# A nanobody against a Verrucomicrobiota glutaredoxin family protein

The starting design was a nanobody (VHH) modelled against a glutaredoxin family protein from Verrucomicrobiota. Its CDR1 and CDR2 loops met the end of one target helix, while CDR3 ran along a strand and reached a second helix. All structures and binding outcomes here came from computation, not experiment. Numbering is sequential along each chain.

Target: MKEKPIVYVKSGCPWCIEAEAYLKKKGIEYTVKEVRSDPAAMAEMVEISGQSKAPTMKLGGAVLADFGVEELVPFLAEQGVS

Starting nanobody: EVQLQASGGGLVQAGGSLRLSCAASGSVRRINTAAWYRQSPGKERELVAKSTVRGIYYADSVKGRFTISNDAAKNTVDLQMNSLKPEDTAVYYCNAHIRLPRPGMKVIVDVWGQGTQVTVSS

Here is the predicted structure of the unmutated complex.
Amino acid sequence: MKEKPIVYVKSGCPWCIEAEAYLKKKGIEYTVKEVRSDPAAMAEMVEISGQSKAPTMKLGGAVLADFGVEELVPFLAEQGVS
Amino acid sequence: EVQLQASGGGLVQAGGSLRLSCAASGSVRRINTAAWYRQSPGKERELVAKSTVRGIYYADSVKGRFTISNDAAKNTVDLQMNSLKPEDTAVYYCNAHIRLPRPGMKVIVDVWGQGTQVTVSS
Repeated sequence: MKEKPIVYVKSGCPWCIEAEAYLKKKGIEYTVKEVRSDPAAMAEMVEISGQSKAPTMKLGGAVLADFGVEELVPFLAEQGVS
Repeated sequence: EVQLQASGGGLVQAGGSLRLSCAASGSVRRINTAAWYRQSPGKERELVAKSTVRGIYYADSVKGRFTISNDAAKNTVDLQMNSLKPEDTAVYYCNAHIRLPRPGMKVIVDVWGQGTQVTVSS
């Protein structure tokens, strides 16, 4: 994997908690940007995904928006991550 | 595969106008965010104009002279450049975040077009 995923999260969001738990279980290193407390992170998420729902993941040139783990698994496989 | 094709560059006299066009082709559901950047020799690439779902932004140096516009039917993003100055001479690049037509998944890809040269003579 050439770049670490960036995961945009909202504090207290259950889907975000599940996504991070999955990434940690798989040993995938990632960067977190919390969008409720960081307006620049929110703007970034909206610009790359066209919407404001979390979790959203940027992985290289691809973005998976407003996802659960069931979408995350095939997305990571397509990008060559587990 | 999604591609962006930039066109419309050329040589123009100061005070003149050009219209750049950026066309998305391939499997495109829609363009979410589109932008035009430019790069002059020896300088960093700079944002010129950006169209997002939240609004449109222009660099201070082009406000009132340049207009970005989207055509969803054609999947194009244009940059109308009026009152051109020699300082606008640069290679112009379009960039877009494009939503793919994926059932059950919201996948967006970041795509860049090849540059198009704009030269403004005094």

## Round 1: V107N and I108F

Together, the CDR3 replacements V107N and I108F ranked far lower than the starting design. Binder Val107 had rested against target Phe75, while Ile108 had packed against target Ser49 and Val63 and formed a backbone hydrogen bond with the latter. The variant could not be placed reliably. Added polarity, added bulk or both may have disturbed this largely nonpolar fit.

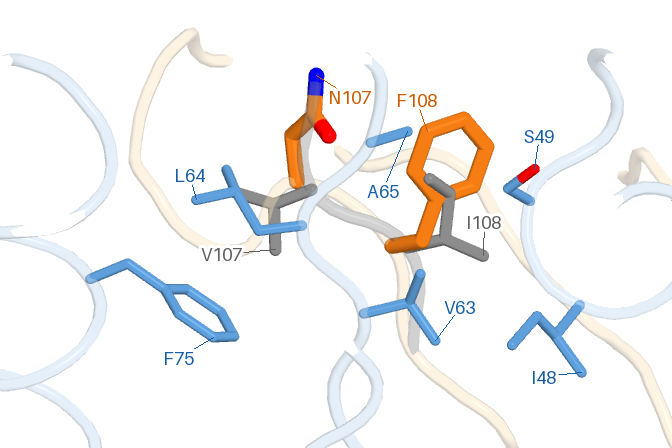
I108F and V107N overlaid on the earlier pose near target Val63 and Phe75, with old side chains gray, new ones orange and target residues blue. The close-ups each come from a single predicted structure, whose polar contacts are dashed; the text counts only contacts that most of the models share.

## Round 2: V107H and I108L

V107H with I108L was predicted to be severely damaging. No dependable pose emerged to compare with the original contacts at target Phe75, Ser49 and Val63. Both replacements removed β-branched residues, which suit an extended backbone, so the strand pairing may have suffered.

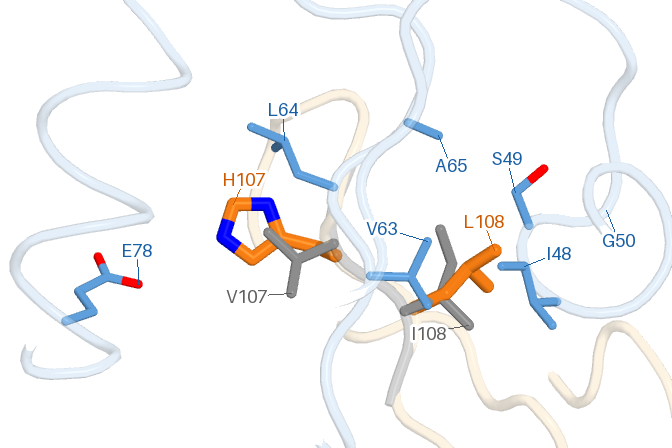
I108L and V107H overlaid on the earlier pose near target Ser49, Val63 and Leu64.

## Round 3: H97S and G104R

The CDR3 pair H97S and G104R ranked lower. Binder His97 had packed against target Ile48, whereas the shorter serine made no lasting contact. Arginine, like glycine before it, only grazed target Glu71, and binder Asp110 stopped packing against target Gly61. The lost packing was a plausible cause.

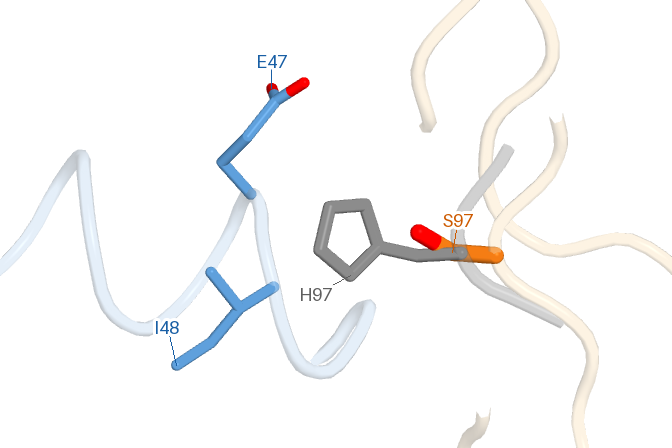
H97S beside target Glu47 and Ile48.

## Round 4: H97L and K106P

The predicted effect of H97L and K106P was strongly negative, and the binder's position became uncertain. In CDR3, Lys106 had formed a salt bridge with target Asp66 and a backbone hydrogen bond with Ala65. Proline lacks both the charge and a backbone NH, which may explain the result, although the binder's partner for target Ile48 changed too.

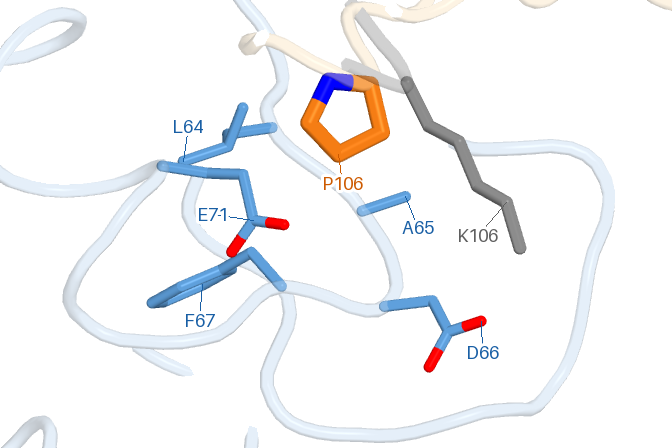
K106P near target Ala65 and Asp66.

## Round 5: V53S and H97D

V53S in CDR2, combined with H97D, ranked much worse. Binder Val53 and His97 had packed against target Gly50 and Ile48, respectively. Small polar replacements probably covered these surfaces poorly, but there was no trustworthy pose to check.

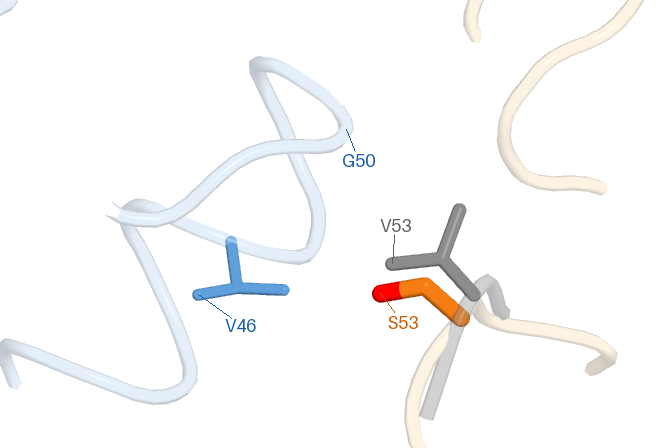
V53S overlaid on the earlier pose near target Val46 and Gly50.

## Round 6: K50L and K106H

Introducing K50L and K106H was predicted to impair binding severely. Binder Lys50, in CDR2, had formed a salt bridge with target Glu47, as Lys106 had with Asp66. Leucine is neutral and histidine mostly so, and losing both charge pairs may explain why no clear pose was found.

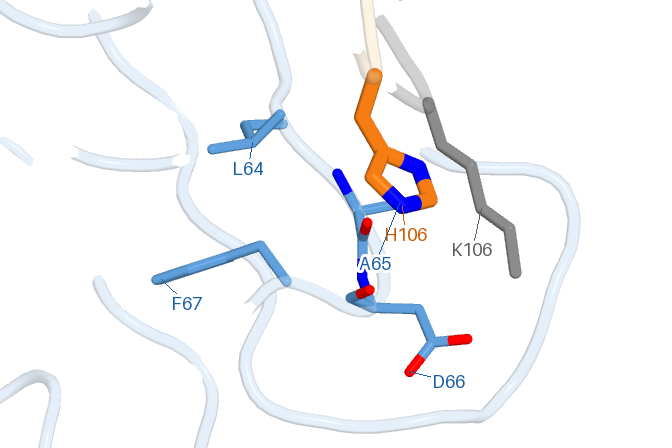
K106H overlaid on the earlier pose near target Ala65 and Asp66.

## Round 7: H97L and I108V

The variant carrying H97L and I108V ranked far lower, again without a reliable pose. Valine kept the β-branch of binder Ile108 but was shorter, perhaps leaving a gap against target Ser49 and Val63. Its effect could not be separated from the loss of the binder's ring beside target Ile48.

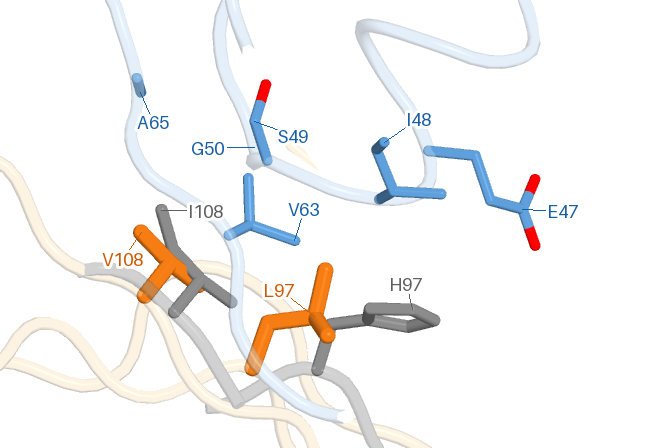
I108V and H97L near target Ile48, Ser49 and Val63.

## Round 8: T52L

T52L in CDR2 was predicted to be tolerated, ranking about level with the starting design, and was not kept. Leucine reached target Glu47, which threonine had not touched steadily, and binder Thr33 also gained packing there. However, binder Arg54 lost target Val46 and binder Met105 lost target Pro74, so the changes may have cancelled.

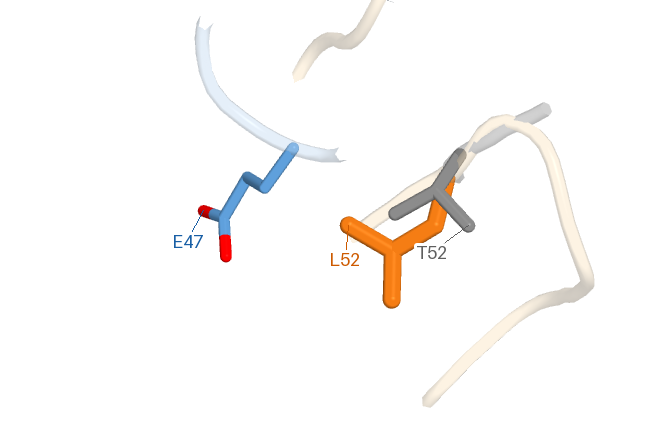
T52L beside target Glu47.

## Round 9: G104D

G104D in CDR3 ranked higher and became the running best. The contacts did not explain this, since aspartate, like glycine, only brushed target Glu71. An effect on the loop's shape or flexibility was possible.

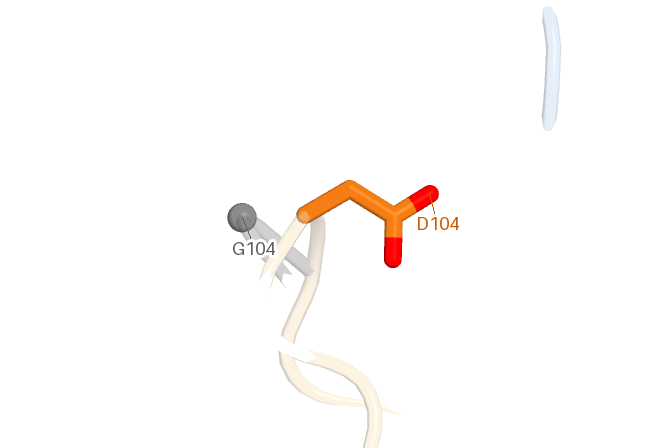
G104D, with no target residue close enough to be drawn.

## Round 10: V53K and I108D

Against the new running best, V53K and I108D ranked far worse and gave no credible pose. Both put charges where nonpolar binder side chains had packed, at target Gly50 and at Ser49 and Val63. Burying a charge without a partner is costly and could account for this.

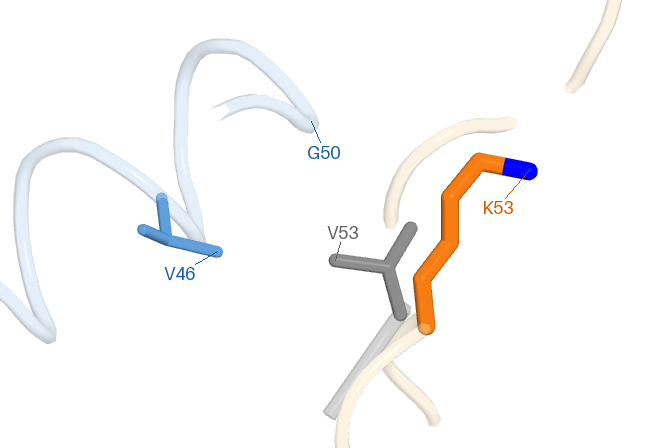
V53K overlaid on the earlier pose near target Val46 and Gly50.

## Round 11: T33H and H97L

T33H in CDR1, paired with H97L, was predicted to impair binding. Binder Thr33 had hydrogen-bonded to the backbone of target Glu47; histidine also bonded to that residue and packed against it. Leu97 still met target Ile48. However, binder Asn32 and Lys50 lost their packing against target Gly50 and Glu47, respectively, suggesting that the larger His33 may have crowded its neighbours.

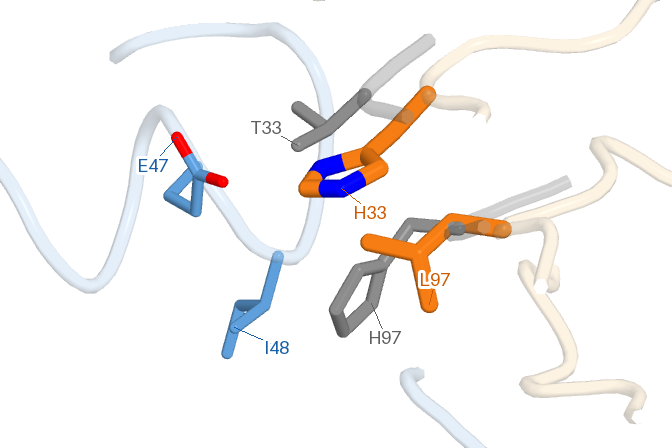
H97L and T33H beside target Glu47 and Ile48.

## Round 12: R54L

R54L in CDR2 left the ranking essentially unchanged and was not adopted. Arginine had packed against target Val46, and leucine covered Ala43 as well, a reasonable match for this nonpolar helix face. Meanwhile, packing against target Glu47 passed from binder Lys50 to Thr52.

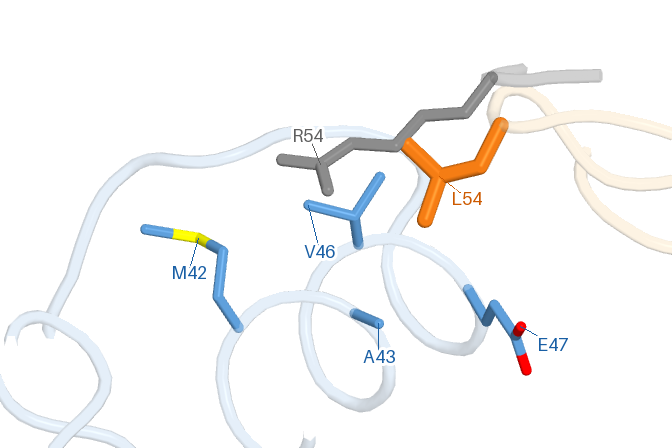
R54L near target Ala43 and Val46.

## Round 13: K50T and H97N

For K50T with H97N, the predicted effect was sharply negative, and the pose was unresolved. Threonine could not reproduce the binder's salt bridge to target Glu47, and asparagine offered less surface to target Ile48 than histidine had. Either loss may have mattered.

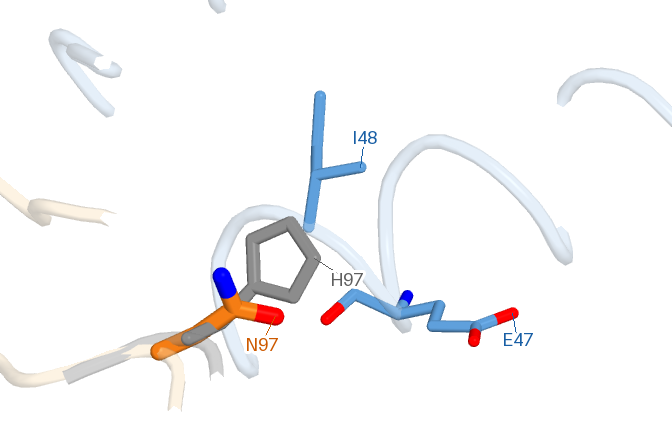
H97N beside target Glu47 and Ile48.

## Round 14: D110S

D110S alone, in CDR3, ranked far lower. Binder Asp110 had packed against target Gly61 and shared a backbone hydrogen bond with it. The variant adopted a different pose, with serine touching and hydrogen-bonding to target Asp66. Since serine could in principle make the original backbone bond, the aspartate side chain may have helped hold the loop in register.

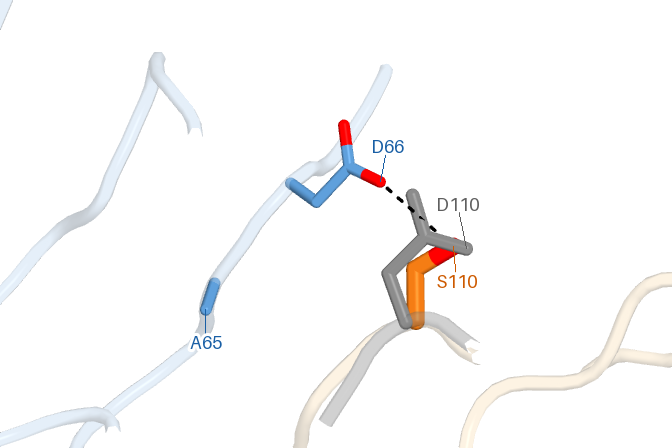
D110S near target Ala65 and Asp66, with the old binder overlaid on the new pose.

## Round 15: V53P and H97Y

V53P and H97Y together were predicted to improve binding and joined G104D in the running best. Proline packed against target Val46, whereas valine had met Gly50. Tyrosine kept the contact with target Ile48 and extended to Lys58 and Val63, spanning helix and strands. Binder Thr52 took over from Lys50 in packing against target Glu47. Broader coverage may have helped, but neither replacement was tested alone.

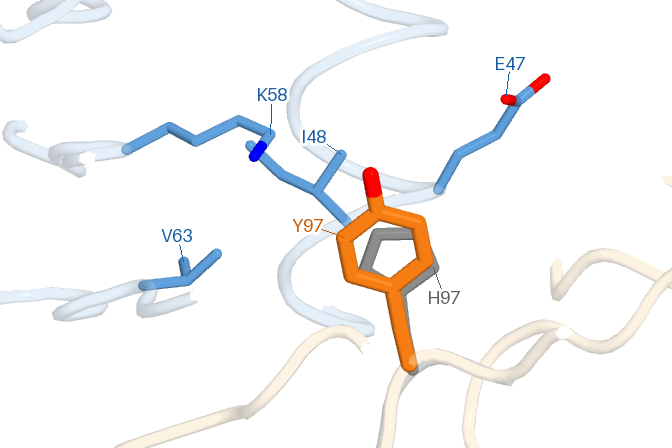
H97Y among target Ile48, Lys58 and Val63.

## Round 16: N32P and R102G

The combination of N32P in CDR1 and R102G in CDR3 ranked much lower, with no convincing pose. Binder Asn32 had hydrogen-bonded to the backbone of target Ser49 and packed against Gly50, while Arg102 had formed a salt bridge with target Glu78. Neither new residue could supply those polar interactions, and either might have altered its loop's shape.

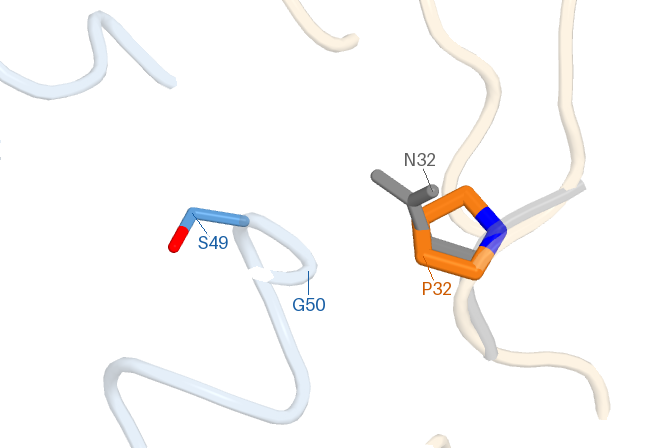
N32P near target Ser49 and Gly50.

## Round 17: R30K and R54L

R30K in CDR1, together with R54L, was predicted to be advantageous, and both were carried forward. Neither residue at binder position 30 touched the target consistently, while Leu54 again added target Ala43 to the Val46 contact. Because R54L had been neutral in round 12, the gain may have depended on Lys30 or on the newer background, including neighbouring Pro53.

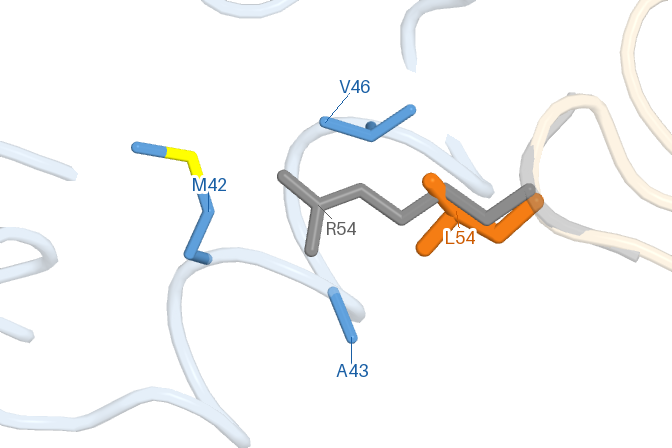
R54L near target Met42, Ala43 and Val46.

## Round 18: Y97H and V107L

Y97H with V107L ranked about the same as the running best, which was retained. Histidine kept target Ile48 but gave up Lys58 and Val63. Leucine packed against target Phe75, which binder Val107 by then only skimmed. The changes may have offset each other, or tyrosine's extra reach may have mattered little.

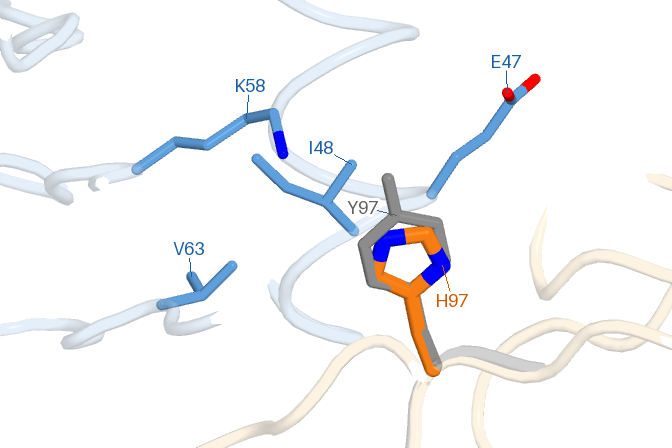
Y97H near target Ile48, Lys58 and Val63.

## Round 19: M105Y

M105Y in CDR3 was predicted to be highly damaging. Binder Met105 had nestled among target Leu64, Glu71, Pro74 and Phe75. Tyrosine retained Leu64 and Glu71 and hydrogen-bonded to target Glu78, but lost Pro74 and Phe75. A rigid ring apparently fitted this site less well than a flexible chain.

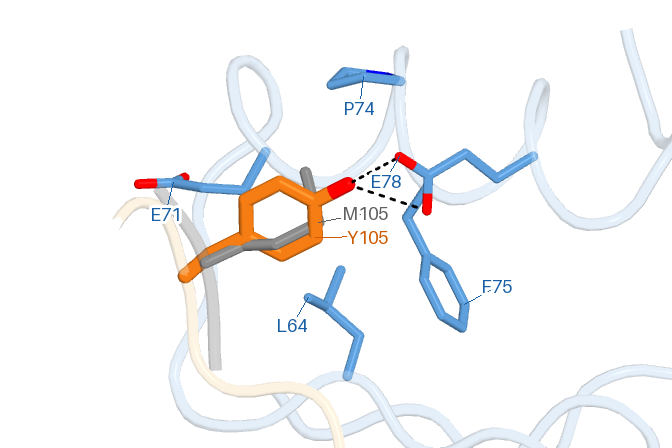
M105Y among target Leu64, Glu71, Pro74, Phe75 and Glu78.

## What the predictions favored

The best design came from round 17 and carried R30K, V53P, R54L, H97Y and G104D. It ranked far higher than the start, with a confidently predicted interface.

Final nanobody: EVQLQASGGGLVQAGGSLRLSCAASGSVRKINTAAWYRQSPGKERELVAKSTPLGIYYADSVKGRFTISNDAAKNTVDLQMNSLKPEDTAVYYCNAYIRLPRPDMKVIVDVWGQGTQVTVSS

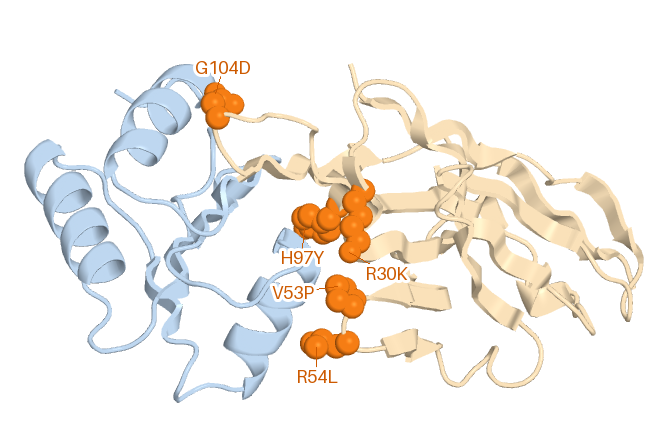
The final complex, with the target pale blue, the binder pale orange and side chains that differ from the start as orange spheres.

The predictions favored a CDR3 paired with the target's strand, with binder Lys106, Ile108 and Asp110 making backbone hydrogen bonds to Ala65, Val63 and Gly61. Single replacements gave the clearest evidence, supporting flexible, nonpolar methionine at binder position 105 and aspartate at 110 and 104, though the last made no firm contact.

Paired replacements gave weaker support for isoleucine at binder position 108, a nonpolar residue at 107, and tyrosine or histidine at 97 against target Ile48. Nonpolar Pro53 and Leu54 suited the helix face around target Val46, while binder Asn32 and Thr33 bonded to the target's backbone nearby. Positive side chains at binder positions 50, 102 and 106 matched target Glu47, Glu78 and Asp66.

The models argued against removing those charges, putting small polar residues at binder position 97, or placing tyrosine at 105, serine at 110 or proline within the paired strand.